# Side-chain changes in a minibinder against a Candida glabrata protein

The target is a protein sequence listed under "Candida glabrata strain CBS138 chromosome K complete sequence".

Target sequence: MEGRVQYEGTNVEIDLSNFSQCSEYIKNQILPTMLGEPNTEFNYITTKVSKNDKIKDKVSSLEKNVKDNNFVIIASYGDHIQKMVTIVEILKKNFAKDTKLHQWNRLHSFEHIKPEKNELLEVRTKVPIMVTALSLADEKEAPQKLTMASNQFYRQS

Starting binder: FEKAVKKLKKRINSFHPPSPTVAYFLSIVKGMVDDLEEYLDYKLKKIGKEKDKEEKEKEEEKEIEEMEKVLEKLLKRMIQVFKVMLQ

Predicted structure:
Amino acid sequence: MEGRVQYEGTNVEIDLSNFSQCSEYIKNQILPTMLGEPNTEFNYITTKVSKNDKIKDKVSSLEKNVKDNNFVIIASYGDHIQKMVTIVEILKKNFAKDTKLHQWNRLHSFEHIKPEKNELLEVRTKVPIMVTALSLADEKEAPQKLTMASNQFYRQS
Amino acid sequence: FEKAVKKLKKRINSFHPPSPTVAYFLSIVKGMVDDLEEYLDYKLKKIGKEKDKEEKEKEEEKEIEEMEKVLEKLLKRMIQVFKVMLQ
């Protein structure tokens, strides 16, 4: 993939077209800065959504994950986000009949920097990163990482 | 739902986007609509095997109505994502 990628102003050695590589970077380098390490601040598992995931299969696996774990963190970037948003909304529909599924989101971005056709200029494009936390746990038990204003997570009904 | 989706797709396909950013946004919307159509088709096929005709029709209408609400929520959420792209 042409150009270079930055996260928070620092160059990152990832290829945005490589879903597995980017997802591992998000999981290992970005999520801990937002949420703390797993099993330190609060217990969570992580999962990812690709634009190529089948909705019915991913909804089913997420339903199990949410029932089996206190918090499930979903992350996607760029072109993968639309599938993630779609899957989460369908999942919430399935739970609305029986149980309230709580949701928090945070949006961030990579910057993709590539040369313009004239080679003297660079074009900087923001590539969104979306992080969603899901839980069946009581809203009063939400960890501070999700509720503190400085952490920029917001509730979604 | 099918009528609304067909209208939306025709409008997207006939519209000449004024910028690459708008073109990208429209491609995202079309993808979401395609995904919801696929999922709705799956749910409707699942309904038909075990119910009488009247109960089947009521459940189908409910699924269609729920998918319309999901689509509306998706459009709102994707606007938030696009605000990040525009910053």

None of these binders has been made or assayed, and all structures and effects on binding are predictions.

## Helix 3 and its target partners

Trial 1 makes the change E66D in binder helix 3, where E66 lies against target K93 and forms a salt bridge with it. The change is predicted to be tolerated, with no gain, and the starting design remains the reference. D66 still touches K93 but loses the salt bridge, probably because aspartate is one carbon shorter. That ion pair appears dispensable.

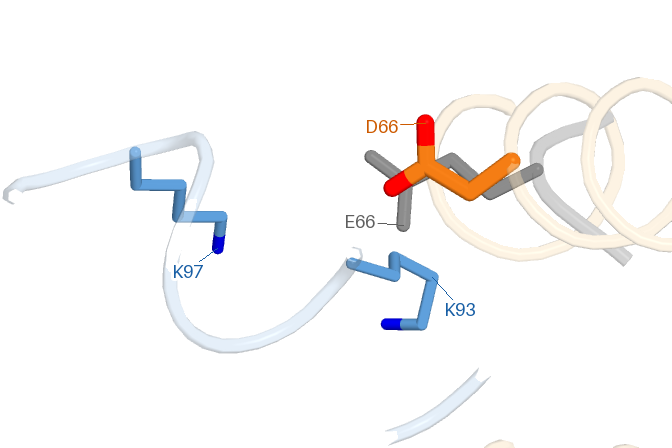
E66D, with the old side chain in gray, the new one in orange, and target K93 and K97 in blue. Only one of the repeated predictions is pictured each time, with dashes for its possible hydrogen bonds; some don't hold up in repeat predictions, and the text doesn't count them.

Trial 2 tests V84F near the end of helix 3, where the valine meets L107 on a target strand and nearby P128. The variant is predicted to bind more tightly and becomes the reference. F84 spans target L107, H108, S109 and K126 and makes a backbone hydrogen bond to K126, while its P128 contact and a few neighboring interactions disappear. The wider reach may contribute, although these contacts alone do not establish the cause.

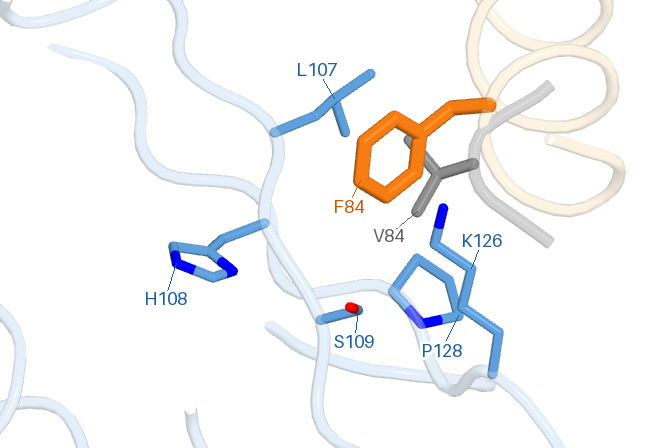
V84F with target L107, H108, S109, K126 and P128.

Trial 3 introduces L74H. Binder L74 rests on V85, T86 and E89 of a target helix. The modelled interaction gets much weaker, and leucine stays. H74 hydrogen-bonds to target T86, including its backbone, but loses contact with E89. Placing a polar ring in this closely fitted spot likely costs more in lost hydration and fit than the new bonds return.

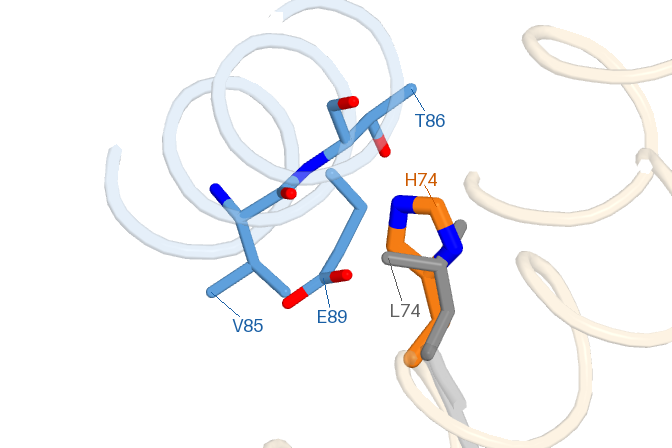
L74H with target V85, T86 and E89.

## The loop, helix 2 and helix 3

In trial 4, P18S replaces a binder loop proline that has no persistent contact with the target. The effect is computed to be neutral, and the reference is unchanged. Serine also stays clear of the target, and the extra flexibility it allows seems unimportant.

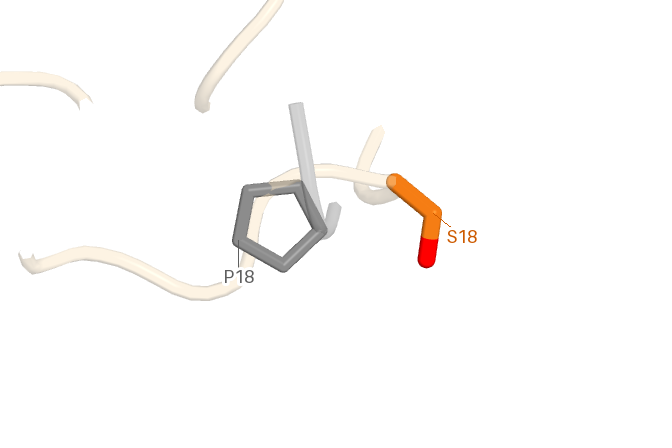
P18S, with no target residue near enough to show.

Trial 5 examines Y39H in binder helix 2, where the tyrosine covers target I55, K56 and I90. The variant is level with the reference by the score and is not retained. H39 gives up K56 but still meets both isoleucines, suggesting that a smaller ring covers enough of this hydrophobic patch.

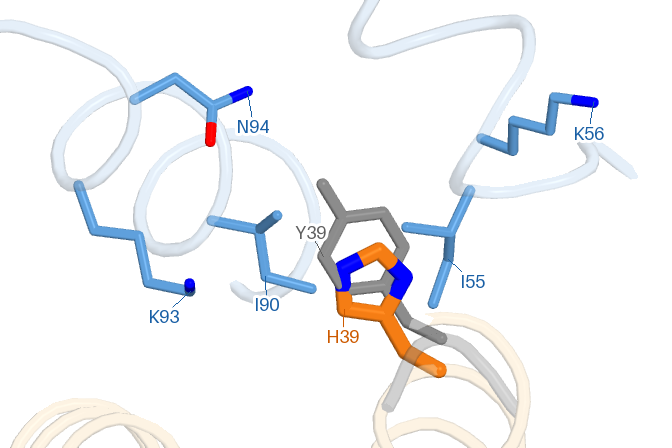
Y39H with target I55, K56, I90, K93 and N94.

Trial 6, F84W, enlarges the binder ring that lies across target L107, H108, S109 and K126. Predicted binding is essentially unchanged, so F84 remains. Tryptophan keeps those neighbors and adds target P128, but the backbone hydrogen bond to K126 is lost and binder V81 leaves P128. The added bulk seems only to redistribute contacts.

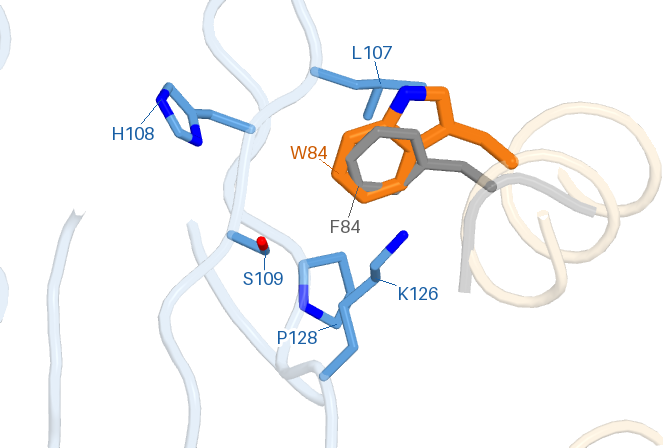
F84W with target L107, H108, S109, K126 and P128.

Trial 7 combines Y39F+E63D+V70A+R77Y. In the reference, Y39 covers target I55, K56 and I90, E63 pairs with target K93, and V70 leans on that same lysine. R77 touches target V85 and hydrogen-bonds to Q156. The combination is computed to be strongly unfavorable and is discarded. F39 keeps only I90, D63 and A70 lose hold of the target, and binder E66 loses its salt bridge to K93. Y77 gains hydrogen bonds to target E89 and Q103 in place of the one to Q156. Loosening several contacts around K93 at once is a plausible cause, but no single change can be blamed.

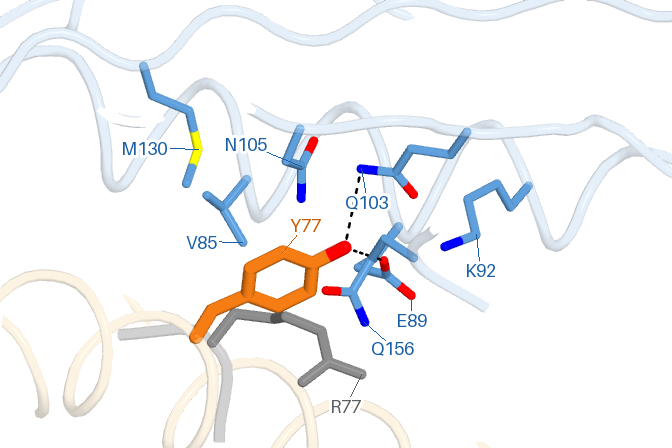
R77Y with target V85, E89, K92, Q103, N105, M130 and Q156.

Trial 8 makes M78L in helix 3, where the methionine contacts target Q82 and V85. The change is predicted to be advantageous and is carried forward. L78 itself touches only Q82 in this model, but binder Q80 regains a hydrogen bond to target Y154 and binder V81 returns to target I81. The more compact, less flexible leucine may let the helix settle better against the target.

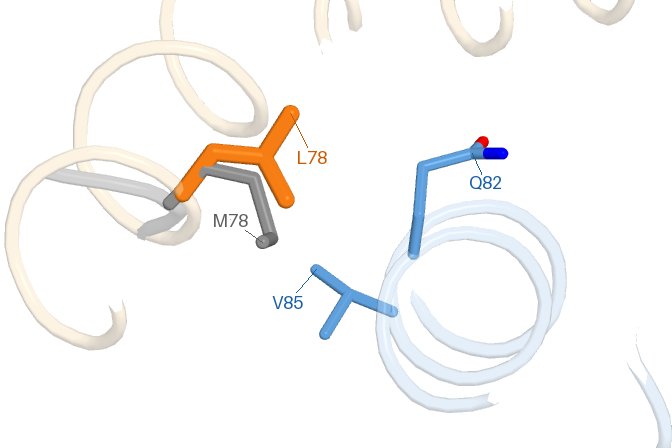
M78L with target Q82 and V85.

## Both helices along the binding face

Trial 9 applies G31D+Y42W+L74V+M85L. Binder G31 only grazes target Q82, Y42 lies against target K56, L74 sits on target V85, T86 and E89, and M85 meets target P128. The modelled interaction gets stronger, and all four changes enter the reference. D31, W42 and V74 have the same partners as their predecessors, while L85 adds target K126 and binder L36 gains target T86. The contacts of Q80 and V81 recovered in trial 8 vanish again, as does that of F84 with target S109. Better nonpolar fit or a steadier helix 2 without its glycine could explain the gain, but the credit belongs to the set.

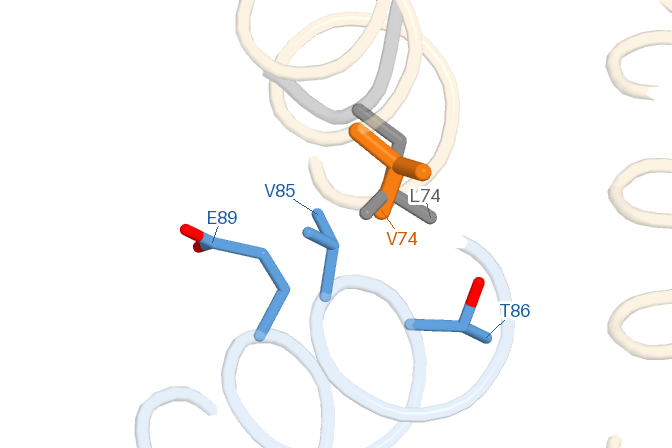
L74V with target V85, T86 and E89.

Trial 10 tests Y24R+L36R+Y39F+L85V. Binder Y24 hydrogen-bonds to target D79, L36 touches target T86 and I90, Y39 covers target I55, K56 and I90, and L85 meets target K126 and P128. This variant is predicted to bind more weakly and is set aside. Neither arginine finds a lasting partner on the target, F39 loses K56, and the valine keeps both of the leucine's contacts. Binder E63 also loses its salt bridge to target K93, although D35 gains one to target K83. A charge at the formerly hydrophobic position 36 is a reasonable suspect, but its effect is not isolated.

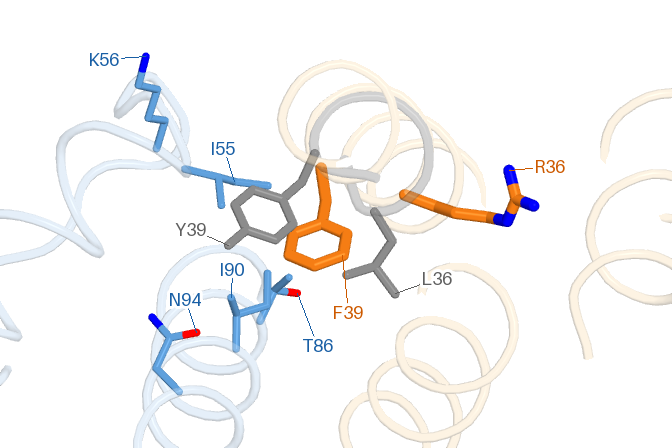
Y39F and L36R with target I55, K56, T86, I90 and N94.

Trial 11 makes I28L in helix 2, where the isoleucine rests against target Q82. The variant is neither superior nor inferior by the score, and I28 stays. Leucine reaches target D79 as well as Q82, and binder Y24 moves its hydrogen bond from D79 to the backbone of target G78. Binder M32 and D35 each lose a contact, so the gains and losses may cancel.

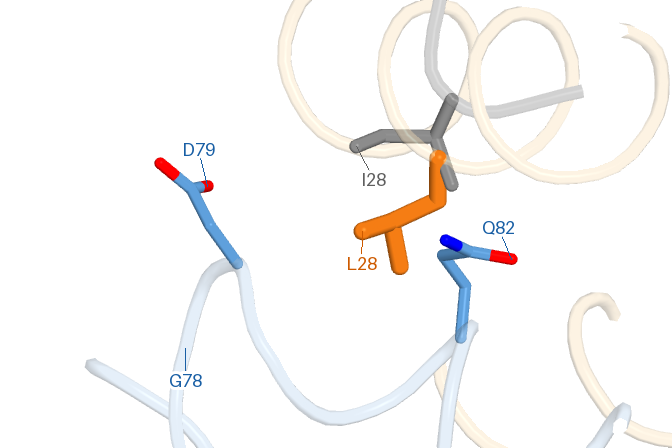
I28L with target G78, D79 and Q82.

Trial 12 shortens the next binder residue with V29A. The valine makes no regular contact with the target. The change is computed to be unfavorable and is dropped. Alanine does not reach the target either, and the only differences elsewhere are added contacts, so the interface does not explain the result. V29 may support the binder's own fold.

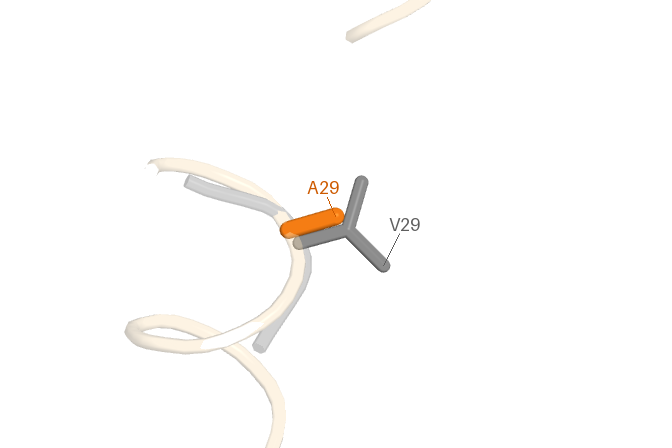
V29A, with no target residue close enough to appear.

Trial 13, R77Q, removes a charge from helix 3, where the arginine touches target V85 and Q156 and hydrogen-bonds to the latter. The modelled interaction holds steady, and the reference stands. Glutamine keeps both neighbors and hydrogen-bonds to target E89 instead. A long polar side chain apparently suffices without the positive charge.

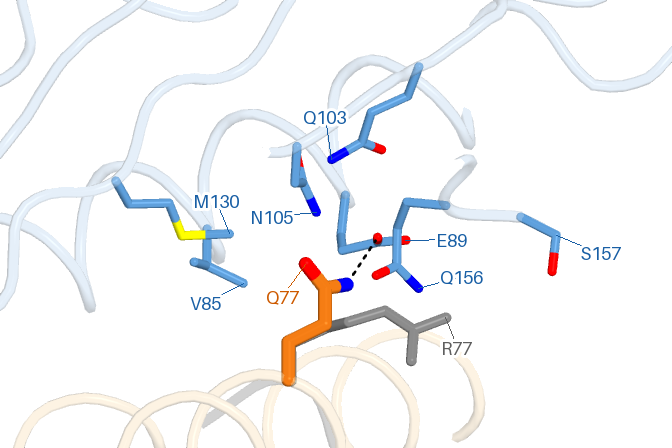
R77Q with target V85, E89, Q103, N105, M130, Q156 and S157.

## Helix 2 and the end of the binder chain

Trial 14 introduces M32S at a binder position that lies against target Q82. The change is predicted to be tolerated but brings no advantage, and it is not kept. Serine hydrogen-bonds to target Q82 and T86, and binder D35 and Y39 gain polar links to target K83 and N94, respectively. Meanwhile binder V74 and L78 each lose a contact. Polar bonding seems to replace nonpolar contact at about equal value.

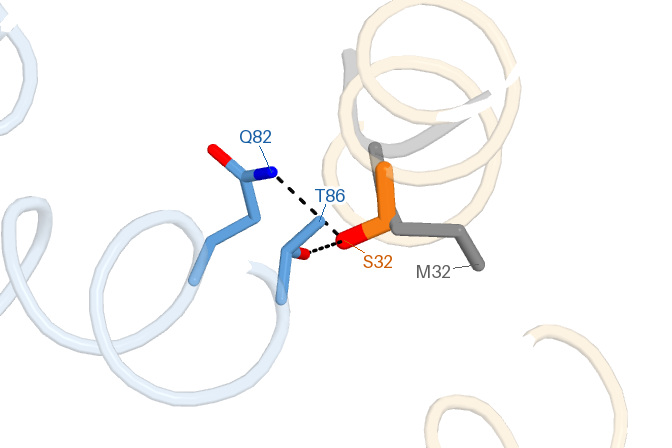
M32S with target Q82 and T86.

Trial 15 tests L36M, one turn farther along helix 2, where the leucine touches target T86 and I90. The variant is predicted to bind about as well as the reference, which keeps L36. Methionine retains only T86, but binder M67 now meets I90, and binder D35 and E38 form salt bridges with target K83 and K54, respectively. These neighbors probably make up for the lost contact.

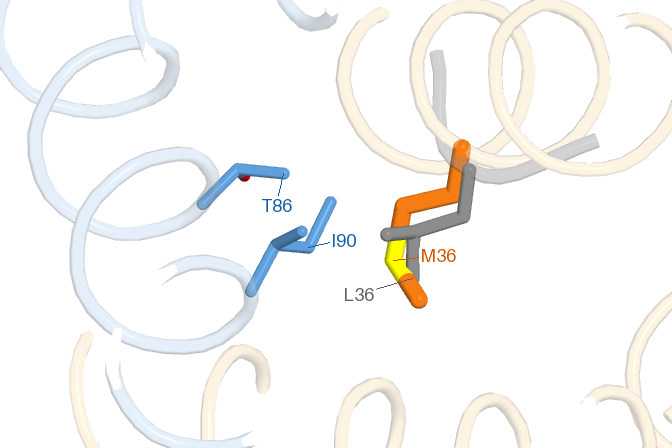
L36M with target T86 and I90.

Trial 16 makes F84P. In the current reference, the binder phenylalanine contacts only target L107 and H108. The change is computed to be neutral, and F84 is retained. Proline has no lasting target contact, while binder Y24 and I28 settle against target D79. Its tendency to break helices may matter little so near the chain end. The contacts do not explain why the ring is dispensable here after the gain in trial 2, and its value may depend on the surrounding sequence.

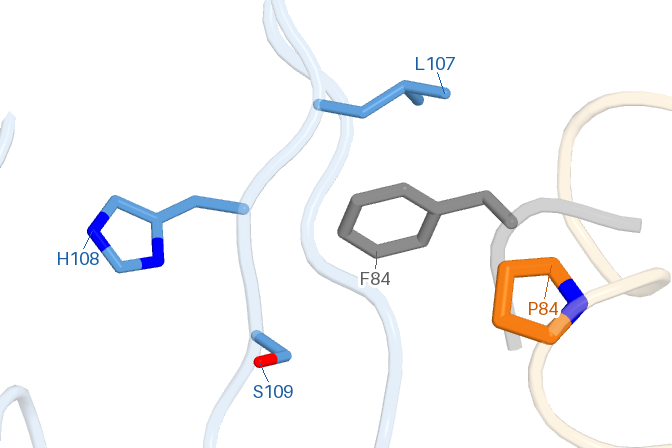
F84P with target L107, H108 and S109.

Trial 17 places D35W in helix 2. The binder aspartate touches target I55 and K83 and hydrogen-bonds to target Q82. The change is predicted to be severely damaging and is rejected. Tryptophan touches all three residues but loses the hydrogen bond, and binder M32 is no longer against Q82. The large ring probably crowds the site, and it removes a negative charge that suits the neighboring K83.

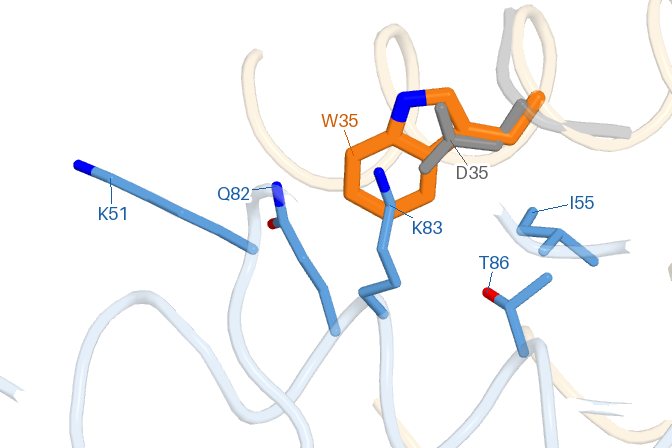
D35W with target K51, I55, Q82, K83 and T86.

Trial 18, Q87M, alters the binder's terminal residue, which only brushes target K126. Predicted binding scarcely moves, and the reference is kept. Methionine is just as marginal a contact, although binder F84 recovers its backbone hydrogen bond to K126. The terminus is probably too loosely engaged for its side chain to matter much.

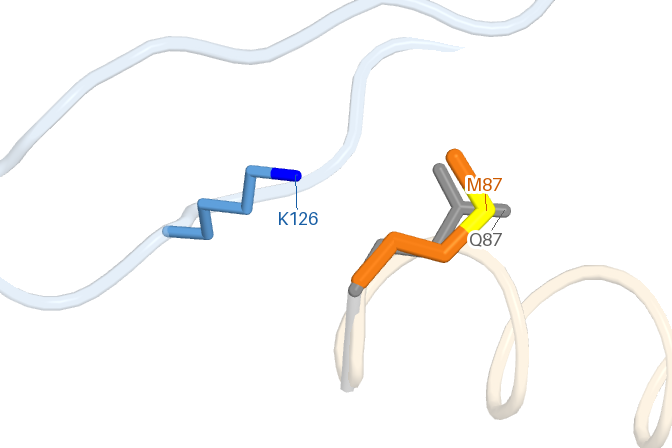
Q87M with target K126.

## What the predictions favor

The best design is the reference established in trial 9, carrying G31D+Y42W+L74V+M78L+V84F+M85L. Its interface is modelled with confidence, and it is predicted to bind much more tightly than the starting design.

Final binder: FEKAVKKLKKRINSFHPPSPTVAYFLSIVKDMVDDLEEYLDWKLKKIGKEKDKEEKEKEEEKEIEEMEKVLEKVLKRLIQVFKFLLQ

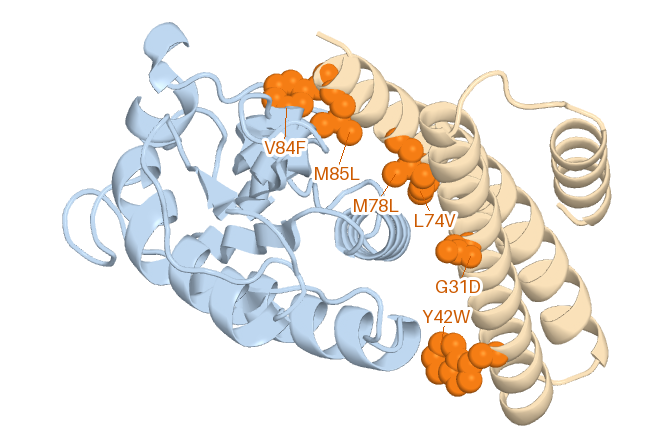
The final complex, with the target in pale blue, the binder in pale orange, and side chains that differ from the start as orange spheres.

The predictions favor two binder helices laid against the target helix that carries Q82, V85, T86, E89, I90 and K93. On helix 3, position 74 suits an aliphatic residue, leucine or valine, and position 78 favors leucine over methionine. Position 77 accepts arginine or glutamine. Binder E63, E66 and V70 surround target K93, where the E66 salt bridge alone is expendable, but a set of changes that stripped several of these contacts fares poorly. At the chain end, V81 and L85 cover target P128. Phenylalanine at 84 is favored over valine, though tryptophan and, in the final background, proline match it.

On helix 2, the models favor the small, acidic D35 beside target Q82 and K83. Leucine or methionine serves at 36, and tyrosine or histidine at 39 covers target I55 and I90. Positions 28 and 32 allow some variation, whereas V29 is worth keeping despite its lack of target contact.

The clearest things to avoid are a bulky ring at 35, histidine at 74 and alanine at 29. Arginine at 24 or 36 and phenylalanine at 39 are suspect only as members of unfavorable combinations. Extra hydrogen bonds do not by themselves improve predicted binding, particularly when they displace a good nonpolar fit.